Substitutions in a nanobody modeled against a bacterial Lcl C-terminal domain-containing protein

The target, a bacterial Lcl C-terminal domain-containing protein, had the sequence: MKKWVAISLLLLFSMGCSATKEVQVKEIGRTQRFVAYDNGIVKDLTTGLMWAAEDNGGAITWDEAKTYCRNYRVGGYEDWRMPTTEELKGLYNPRFRDPYPLAEGCKGVCHITRFIQLSCCPVWSWDGISEVETFFHFNLGPADWRDQSLETNHPRALPVRNN

The starting nanobody, numbered sequentially along its chain, was: QVQLVESGGGLVQAGGSLRLSCAASGFTVSNAIGRWYRQAPGKEREWVAAILRFGGITYYADSVKGRFTISRDNAKNTVYLQMNSLKPEDTAVYYCNVVKVDYDTGSSAYWGQGTQVTVSA

The two are predicted to dock like this:
């Protein structure tokens, strides 16, 4: 009889440590390619990537943007990162022409799904080369723009993660 | 319809504090992006702070980081800017900007008329 009580106590401690509440999320928008959720995540069904539904909202340096993406916790995930240039190019579509309210001093139309709110069209990227700062410009499109003329349109941070 | 009304500006000595309010009517600030901008005489309008829709995330310009705090009170339908350790360089007209995100009808930005903040040496 005493041996059975000890086993039950060990099982209770183990089960209690593994129990977690799943976040309840609601789909709030859908196209053939994209699904937006009420927790601020956008799934890209074509690539399997998850995107933040919004950028950081203001001017940010590349180093700070990399830290911002790494520290992003929306949806309870801890593996958010700065996107690669190719991942950002994969979001670009010139048929996405919905006007977004851009931040003061930002101009143009960001050619991205309406489910992702950009405050400015340039977005920081990292292709894995430690000292090479890159970005993608959602107004200009697939051009490889790395010019030092960022003084009036600082790129934003837009976190991405693998699903 | 939609209005944003800033208040809480005024004259304060360096090192002092002010709290700006941006009261919204005609829509709710829950799930909206809140921003503060400022414009000093002879300068371009500059972004100051943002409060995002998700994750309780706030972000600040370097010039105000650690001194200013943006917040939102959904019950009062108001966005705030708490400004501490004020400097003469913070003298500007402060503007509230709110973005209502709507995936069906499109997103819209709204601006307040501005409130003057003057910081004396």
């Amino acid at each position: 009889m005493k041996k059975w009580v000890a086993i039950s106590l060990l099982l209770l401690f183990s089960m209690g440590c593994s129990a977690t509440k799943e976040v309840q999320v609601k789909e709030i928008g859908r196209t053939q390619r994209f699904v937006a959720y009420d927790n601020g995540i956008v799934k890209d069904l074509t690539t399997g990537l998850m995107w933040a539904a919004e950028d950081n909202g203001g001017a940010i340096t590349w180093d700070e943007a990399k830290t911002y993406c790494r520290n992003y916790r929306v949806g309870g995930y801890e593996d958010w990162r700065m996107p690669t240039t190719e991942e950002l190019k994969g979001l670009y579509n010139p048929r996405f022409r919905d006007p977004y309210p851009l931040a003061e001093g930002c101009k143009g139309v960001c050619h991205i799904t309406r489910f992702i709110q950009l405050s400015c069209c340039p977005v920081w990227s990292w292709d894995g080369i430690s000292e090479v700062e890159t970005f993608f410009h959602f107004n200009l499109g697939p051009a490889d723009w790395r010019d030092q003329s960022l003084e009036t349109n600082h790129p934003r941070a837009l976190p991405v993660r693998n699903n | 319809q939609v209005q944003l009304v800033e208040s809480g500006g005024g004259l304060v000595q360096a090192g002092g504090s002010l709290r700006l309010s941006c009261a919204a009517s005609g829509f709710t600030v829950s799930n909206a992006i809140g921003r503060w901008y400022r414009q000093a005489p002879g300068k371009e309008r500059e972004w100051v702070a943002a409060i995002l829709r998700f994750g309780g995330i706030t972000y600040y310009a370097d010039s105000v980081k650690g001194r200013f705090t943006i917040s939102r009170d959904n019950a009062k339908n108001t966005v705030y800017l708490q400004m501490n350790s004020l400097k003469p360089e913070d003298t500007a007209v402060y503007y509230c900007n709110v973005v209502k995100v709507d995936y069906d009808t499109g997103s819209s930005a709204y601006w307040g008329q501005g409130t003057q903040v003057t910081v004396s040496a």

All structures and binding outcomes were predicted from models of the complex, and none was measured.

The first variant changed alanine 109 to serine in the binder's CDR3. Benchmarked against the starting design, it ranked about equally for predicted binding. Both side chains packed on target Pro101, and the added hydroxyl found no hydrogen-bond partner on the target. The starting design remained the incumbent.

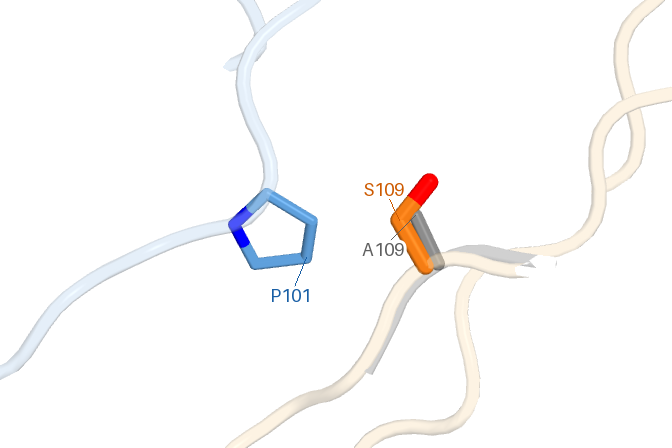
Alanine 109 to serine beside target Pro101, with the old side chain in gray, the new one in orange and the target in blue. Only one of the repeated predictions is pictured each time, with dashes for its possible hydrogen bonds; the text counts only contacts that most of the models share.

With isoleucine 57 changed to valine in CDR2, the modeled grip on the target was tighter than before. Valine, one carbon smaller, still lay against target Tyr68 and Tyr72. Elsewhere, binder Trp47 gained contact with target Gly57, and binder Ser107 formed a hydrogen bond to target Gln117. The shorter side chain may have let the nanobody settle closer. This variant became the incumbent.

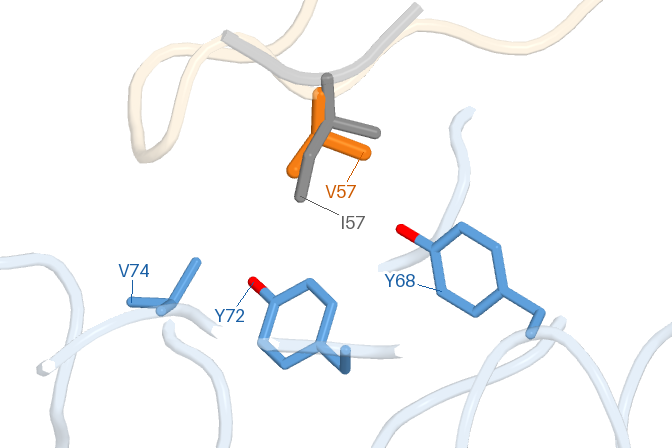
Isoleucine 57 to valine, with target Tyr68, Tyr72 and Val74.

The predicted effect of serine 107 to glycine, in CDR3, was detrimental. Serine had packed on target Pro101 and hydrogen-bonded to Gln117, whereas glycine only grazed target Pro99, Tyr100 and Pro101. A new contact between binder Val101 and target Tyr100 apparently did not offset the missing side chain, and serine was retained.

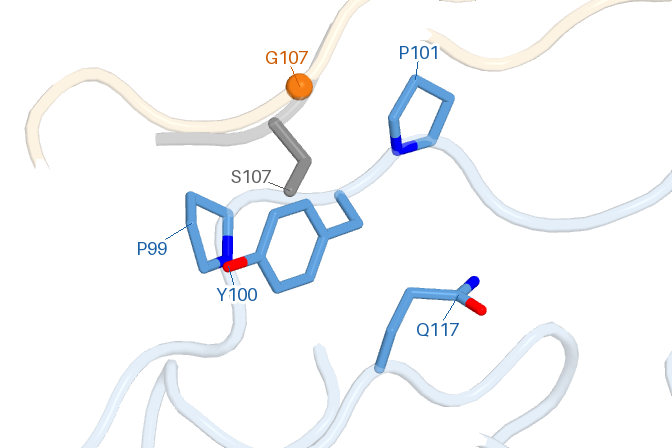
Serine 107 to glycine, with target Pro99, Tyr100, Pro101 and Gln117.

The computed affinity conferred by isoleucine 33 to tryptophan, in CDR1, trailed that of the incumbent. Isoleucine had only brushed target Glu54 and Gln117, while tryptophan reached Asp55, Gly57, Gln117, Leu118 and Ser119. However, binder Phe54 lost contact with target Val74. The large ring may have crowded this mostly polar patch and shifted CDR2, so isoleucine stayed.

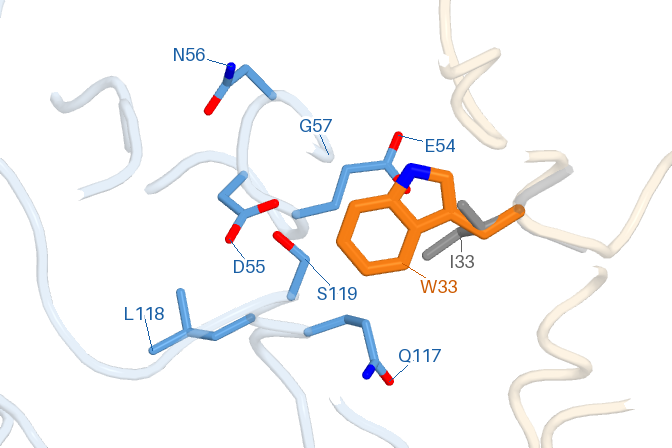
Isoleucine 33 to tryptophan, with target Glu54 to Gly57 and Gln117 to Ser119.

Changing tyrosine 103 to leucine in CDR3 strengthened predicted binding. Tyrosine had packed on target Ile28, Ala36 and Phe115, with hydrogen bonds to Arg114 and the Phe115 backbone. Leucine kept only the packing on Ile28 and Phe115. The shorter list of contacts did not itself explain the gain, though leucine may have fitted this hydrophobic patch more comfortably. The variant became the incumbent, carrying Val57 and Leu103.

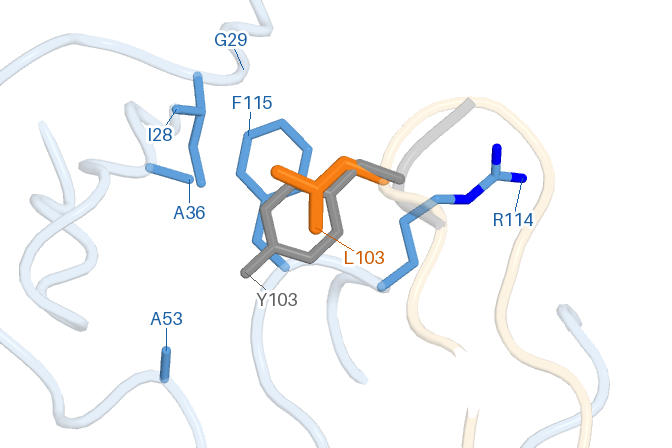
Tyrosine 103 to leucine, with target Ile28, Ala36, Arg114 and Phe115.

Alanine 109 to serine was then tested in this new background, and its predicted binding ranked about level with the incumbent's. As before, either residue rested on target Pro101, suggesting that a small side chain sufficed with or without a hydroxyl. Alanine was kept.

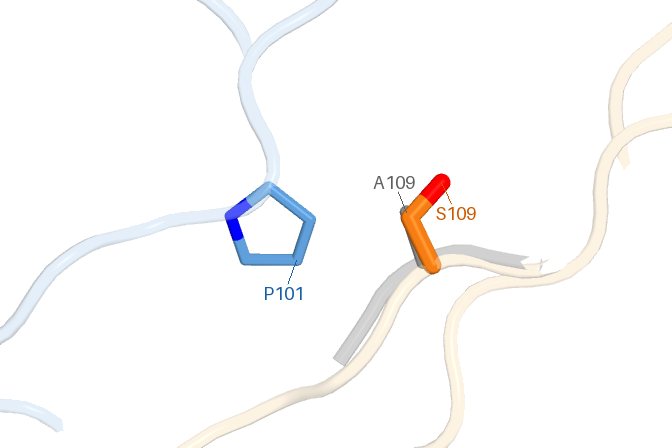
Alanine 109 to serine in the Val57 and Leu103 background, with target Pro101.

When serine 108 was changed to proline in CDR3, the modeled grip was far looser than before. Neither residue made more than glancing contact with target Pro101. Binder Leu103 gained a backbone hydrogen bond to target Arg114, while binder Phe54 lost contact with target Asp38. These shifts hardly accounted for so large a drop. Proline restricts the backbone and lacks an amide hydrogen, so it may have strained the loop. The incumbent stood.

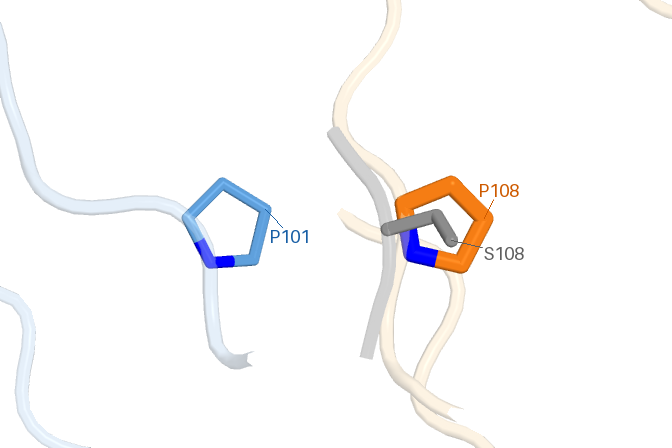
Serine 108 to proline, with target Pro101.

The computed effect of serine 107 to alanine was strongly detrimental. Alanine preserved the packing on target Pro101 but could not hydrogen-bond to Gln117. Together with the glycine variant, this suggested that the hydroxyl mattered, although the contacts did not show why alanine fared worse than glycine. Serine again remained.

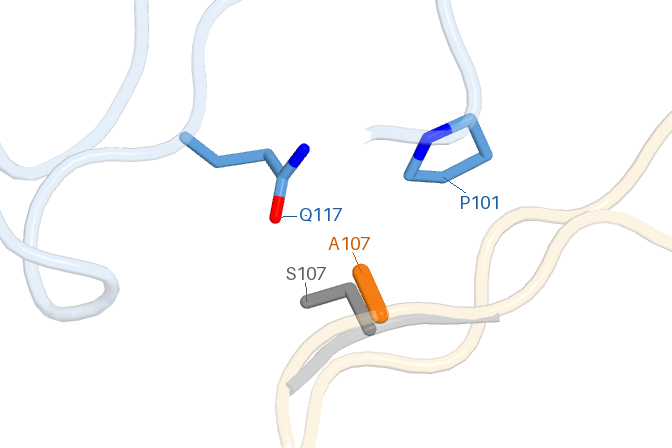
Serine 107 to alanine, with target Pro101 and Gln117.

The affinity predicted for phenylalanine 54 to tyrosine, in CDR2, fell below the incumbent's. Phenylalanine had nestled against target Asp38, Asn39, Gly40, Ala53, Glu54 and Val74, with its backbone hydrogen-bonded to Glu54. Tyrosine kept that bond and most of the packing but lost Asp38 and Ala53. Its hydroxyl gained no bond to the target and probably displaced the ring in a snug site. The substitution was dropped.

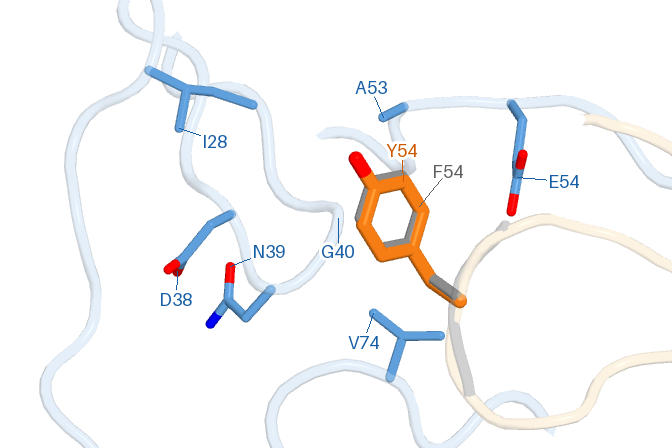
Phenylalanine 54 to tyrosine, with target Asp38, Asn39, Gly40, Ala53, Glu54 and Val74.

Changing phenylalanine 54 to leucine greatly weakened predicted binding. The variant could not be placed reliably on the target, so its contacts were unknown. Given the milder loss with tyrosine, the site seemed to need a flat aromatic ring rather than hydrophobicity alone. Phenylalanine was retained.

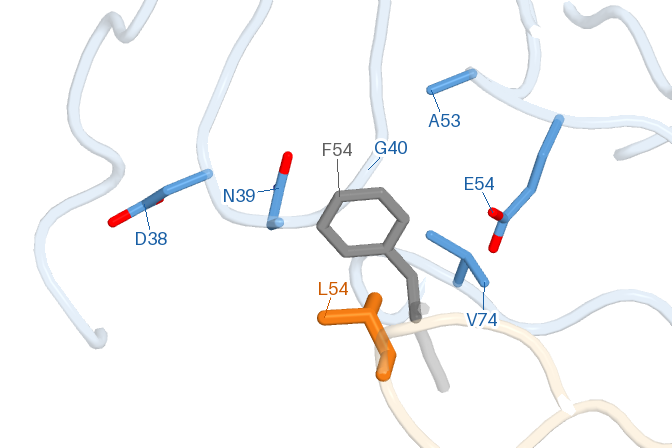
Phenylalanine 54 to leucine, laid onto the incumbent's pose, with target Asp38 to Gly40, Ala53, Glu54 and Val74.

Set against the incumbent, the variant with tyrosine 59 changed to leucine, in CDR2, ranked far lower for predicted binding. Tyrosine had packed on target Asn56 and Ile60 and hydrogen-bonded to the helix residue Glu64. Leucine reached only Asn56. Binder Trp47 and Ala50 also parted from target Gly57, and binder Phe54 from target Asp38. The long ring and its hydroxyl probably steadied this side of the interface, and tyrosine stayed.

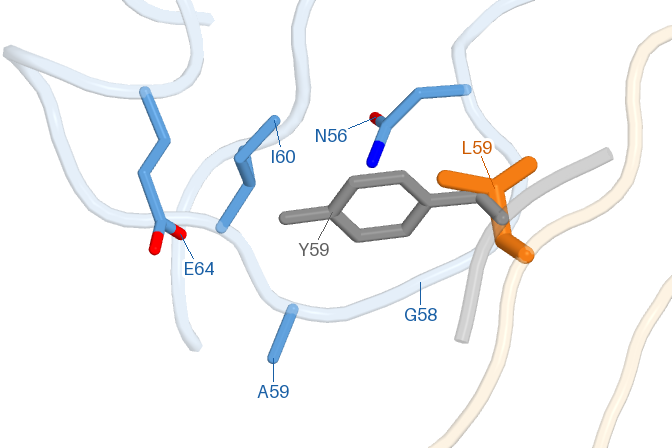
Tyrosine 59 to leucine, with target Asn56, Ile60 and Glu64.

With leucine 103 changed to isoleucine, the predicted grip was looser than before. Isoleucine still packed on target Ile28 and Phe115 and added a backbone hydrogen bond to Arg114, but binder Ile33 lost the contact it had by then made with target Gln117. The local contacts offered little explanation, though branching next to the backbone may have suited the loop less well. Leucine was kept.

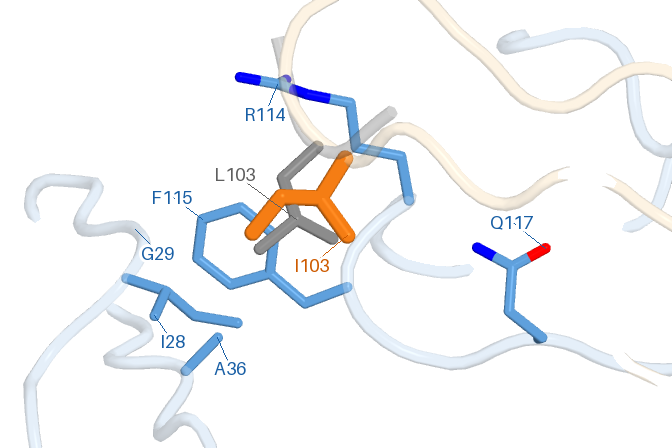
Leucine 103 to isoleucine, with target Ile28, Arg114, Phe115 and Gln117.

The modeled effect of glycine 55 to tryptophan, in CDR2, was severely detrimental. Glycine had lain just within reach of target Val74, and the variant yielded no trustworthy binding arrangement. Tryptophan may have lacked room, or the loop may have needed a backbone shape that glycine adopts easily. The incumbent was unchanged.

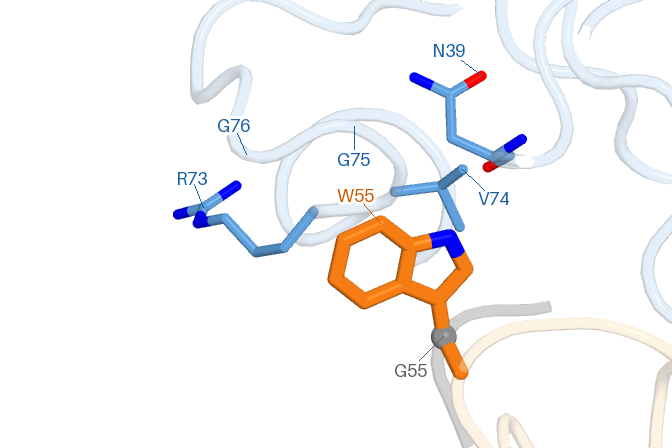
Glycine 55 to tryptophan, laid onto the incumbent's pose, with target Asn39 and Arg73 to Gly76.

The computed affinity conferred by isoleucine 33 to valine exceeded that of the incumbent. Isoleucine had packed on target Gln117, whereas valine only skimmed Glu54 and Tyr100. Around it, binder Arg53 gained a hydrogen bond to target Gln117, binder Arg35 gained one to the target Gly57 backbone, and binder Val99 met target Tyr100. In exchange, binder Trp47 and Tyr59 lost contact with target Gly57 and Asn56, respectively, and binder Arg53 lost its bond to the target Ala53 backbone. Consistent with the tryptophan result, less bulk here seemed to leave room for neighbors to engage. This variant became the incumbent.

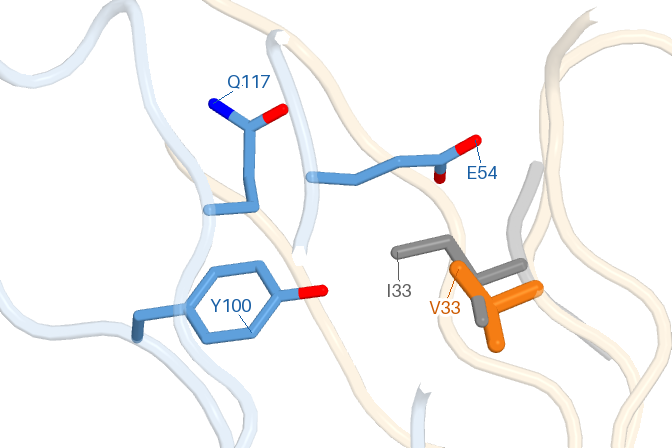
Isoleucine 33 to valine, with target Glu54, Tyr100 and Gln117.

Changing alanine 109 to leucine weakened predicted binding. Leucine packed on target Pro101, as alanine had, and found no further partner. The extra bulk may have held CDR3 away from the target, and alanine was retained.

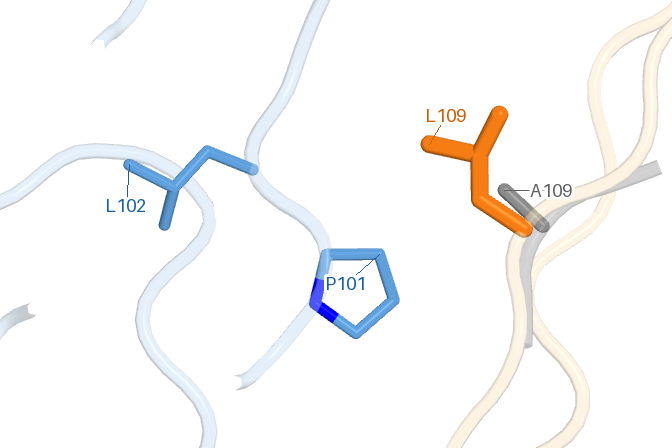
Alanine 109 to leucine, with target Pro101 and Leu102.

The variant with alanine 109 changed to valine ranked far below the incumbent for predicted binding. Valine also touched target Pro101, and binder Arg53 gained packing on target Glu54. However, binder Val99 lost contact with target Pro101, and binder Arg35 lost its bond to the target Gly57 backbone. With serine tolerated and leucine less damaging, the position appeared to disfavor bulk, especially close to the backbone. Alanine stayed.

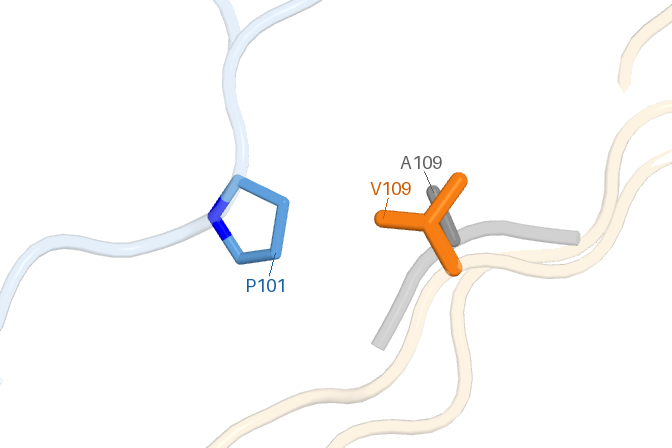
Alanine 109 to valine, with target Pro101.

The best design carried isoleucine 33 to valine, isoleucine 57 to valine and tyrosine 103 to leucine. Its predicted binding ranked far above that of the starting design, and its interface was modeled with confidence. Its sequence was: QVQLVESGGGLVQAGGSLRLSCAASGFTVSNAVGRWYRQAPGKEREWVAAILRFGGVTYYADSVKGRFTISRDNAKNTVYLQMNSLKPEDTAVYYCNVVKVDLDTGSSAYWGQGTQVTVSA

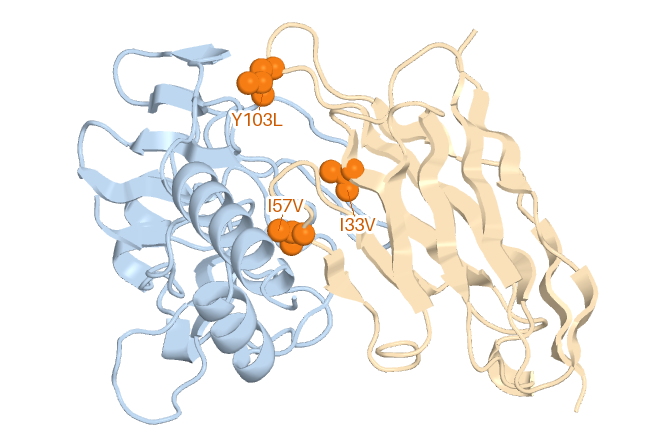
The final complex, with the target in pale blue, the binder in pale orange and the substituted side chains as orange spheres.

In CDR2, the predictions favored phenylalanine at binder position 54 against target Asp38 to Gly40 and Glu54, tyrosine at 59 to reach target Ile60 and Glu64, and a compact valine at 57 on target Tyr68 and Tyr72. In CDR3, they favored leucine at 103 on target Ile28 and Phe115, with serine at 107 and alanine or serine at 109 beside target Pro101. The preference for Ser107 was established before the Val33 substitution, and its bond to target Gln117 was absent from the final model. Valine at 33 in CDR1 accompanied hydrogen bonds from binder Arg35 and Arg53 to target Gly57 and Gln117, although those arginines were never varied.

The predictions disfavored tryptophan at binder positions 33 and 55, leucine or valine at 109, proline at 108, loss of the aromatic ring at 54 or 59, and a hydroxyl on the ring at 54. Overall, they favored keeping the CDR2 aromatics and modestly trimming selected hydrophobic side chains over adding bulk.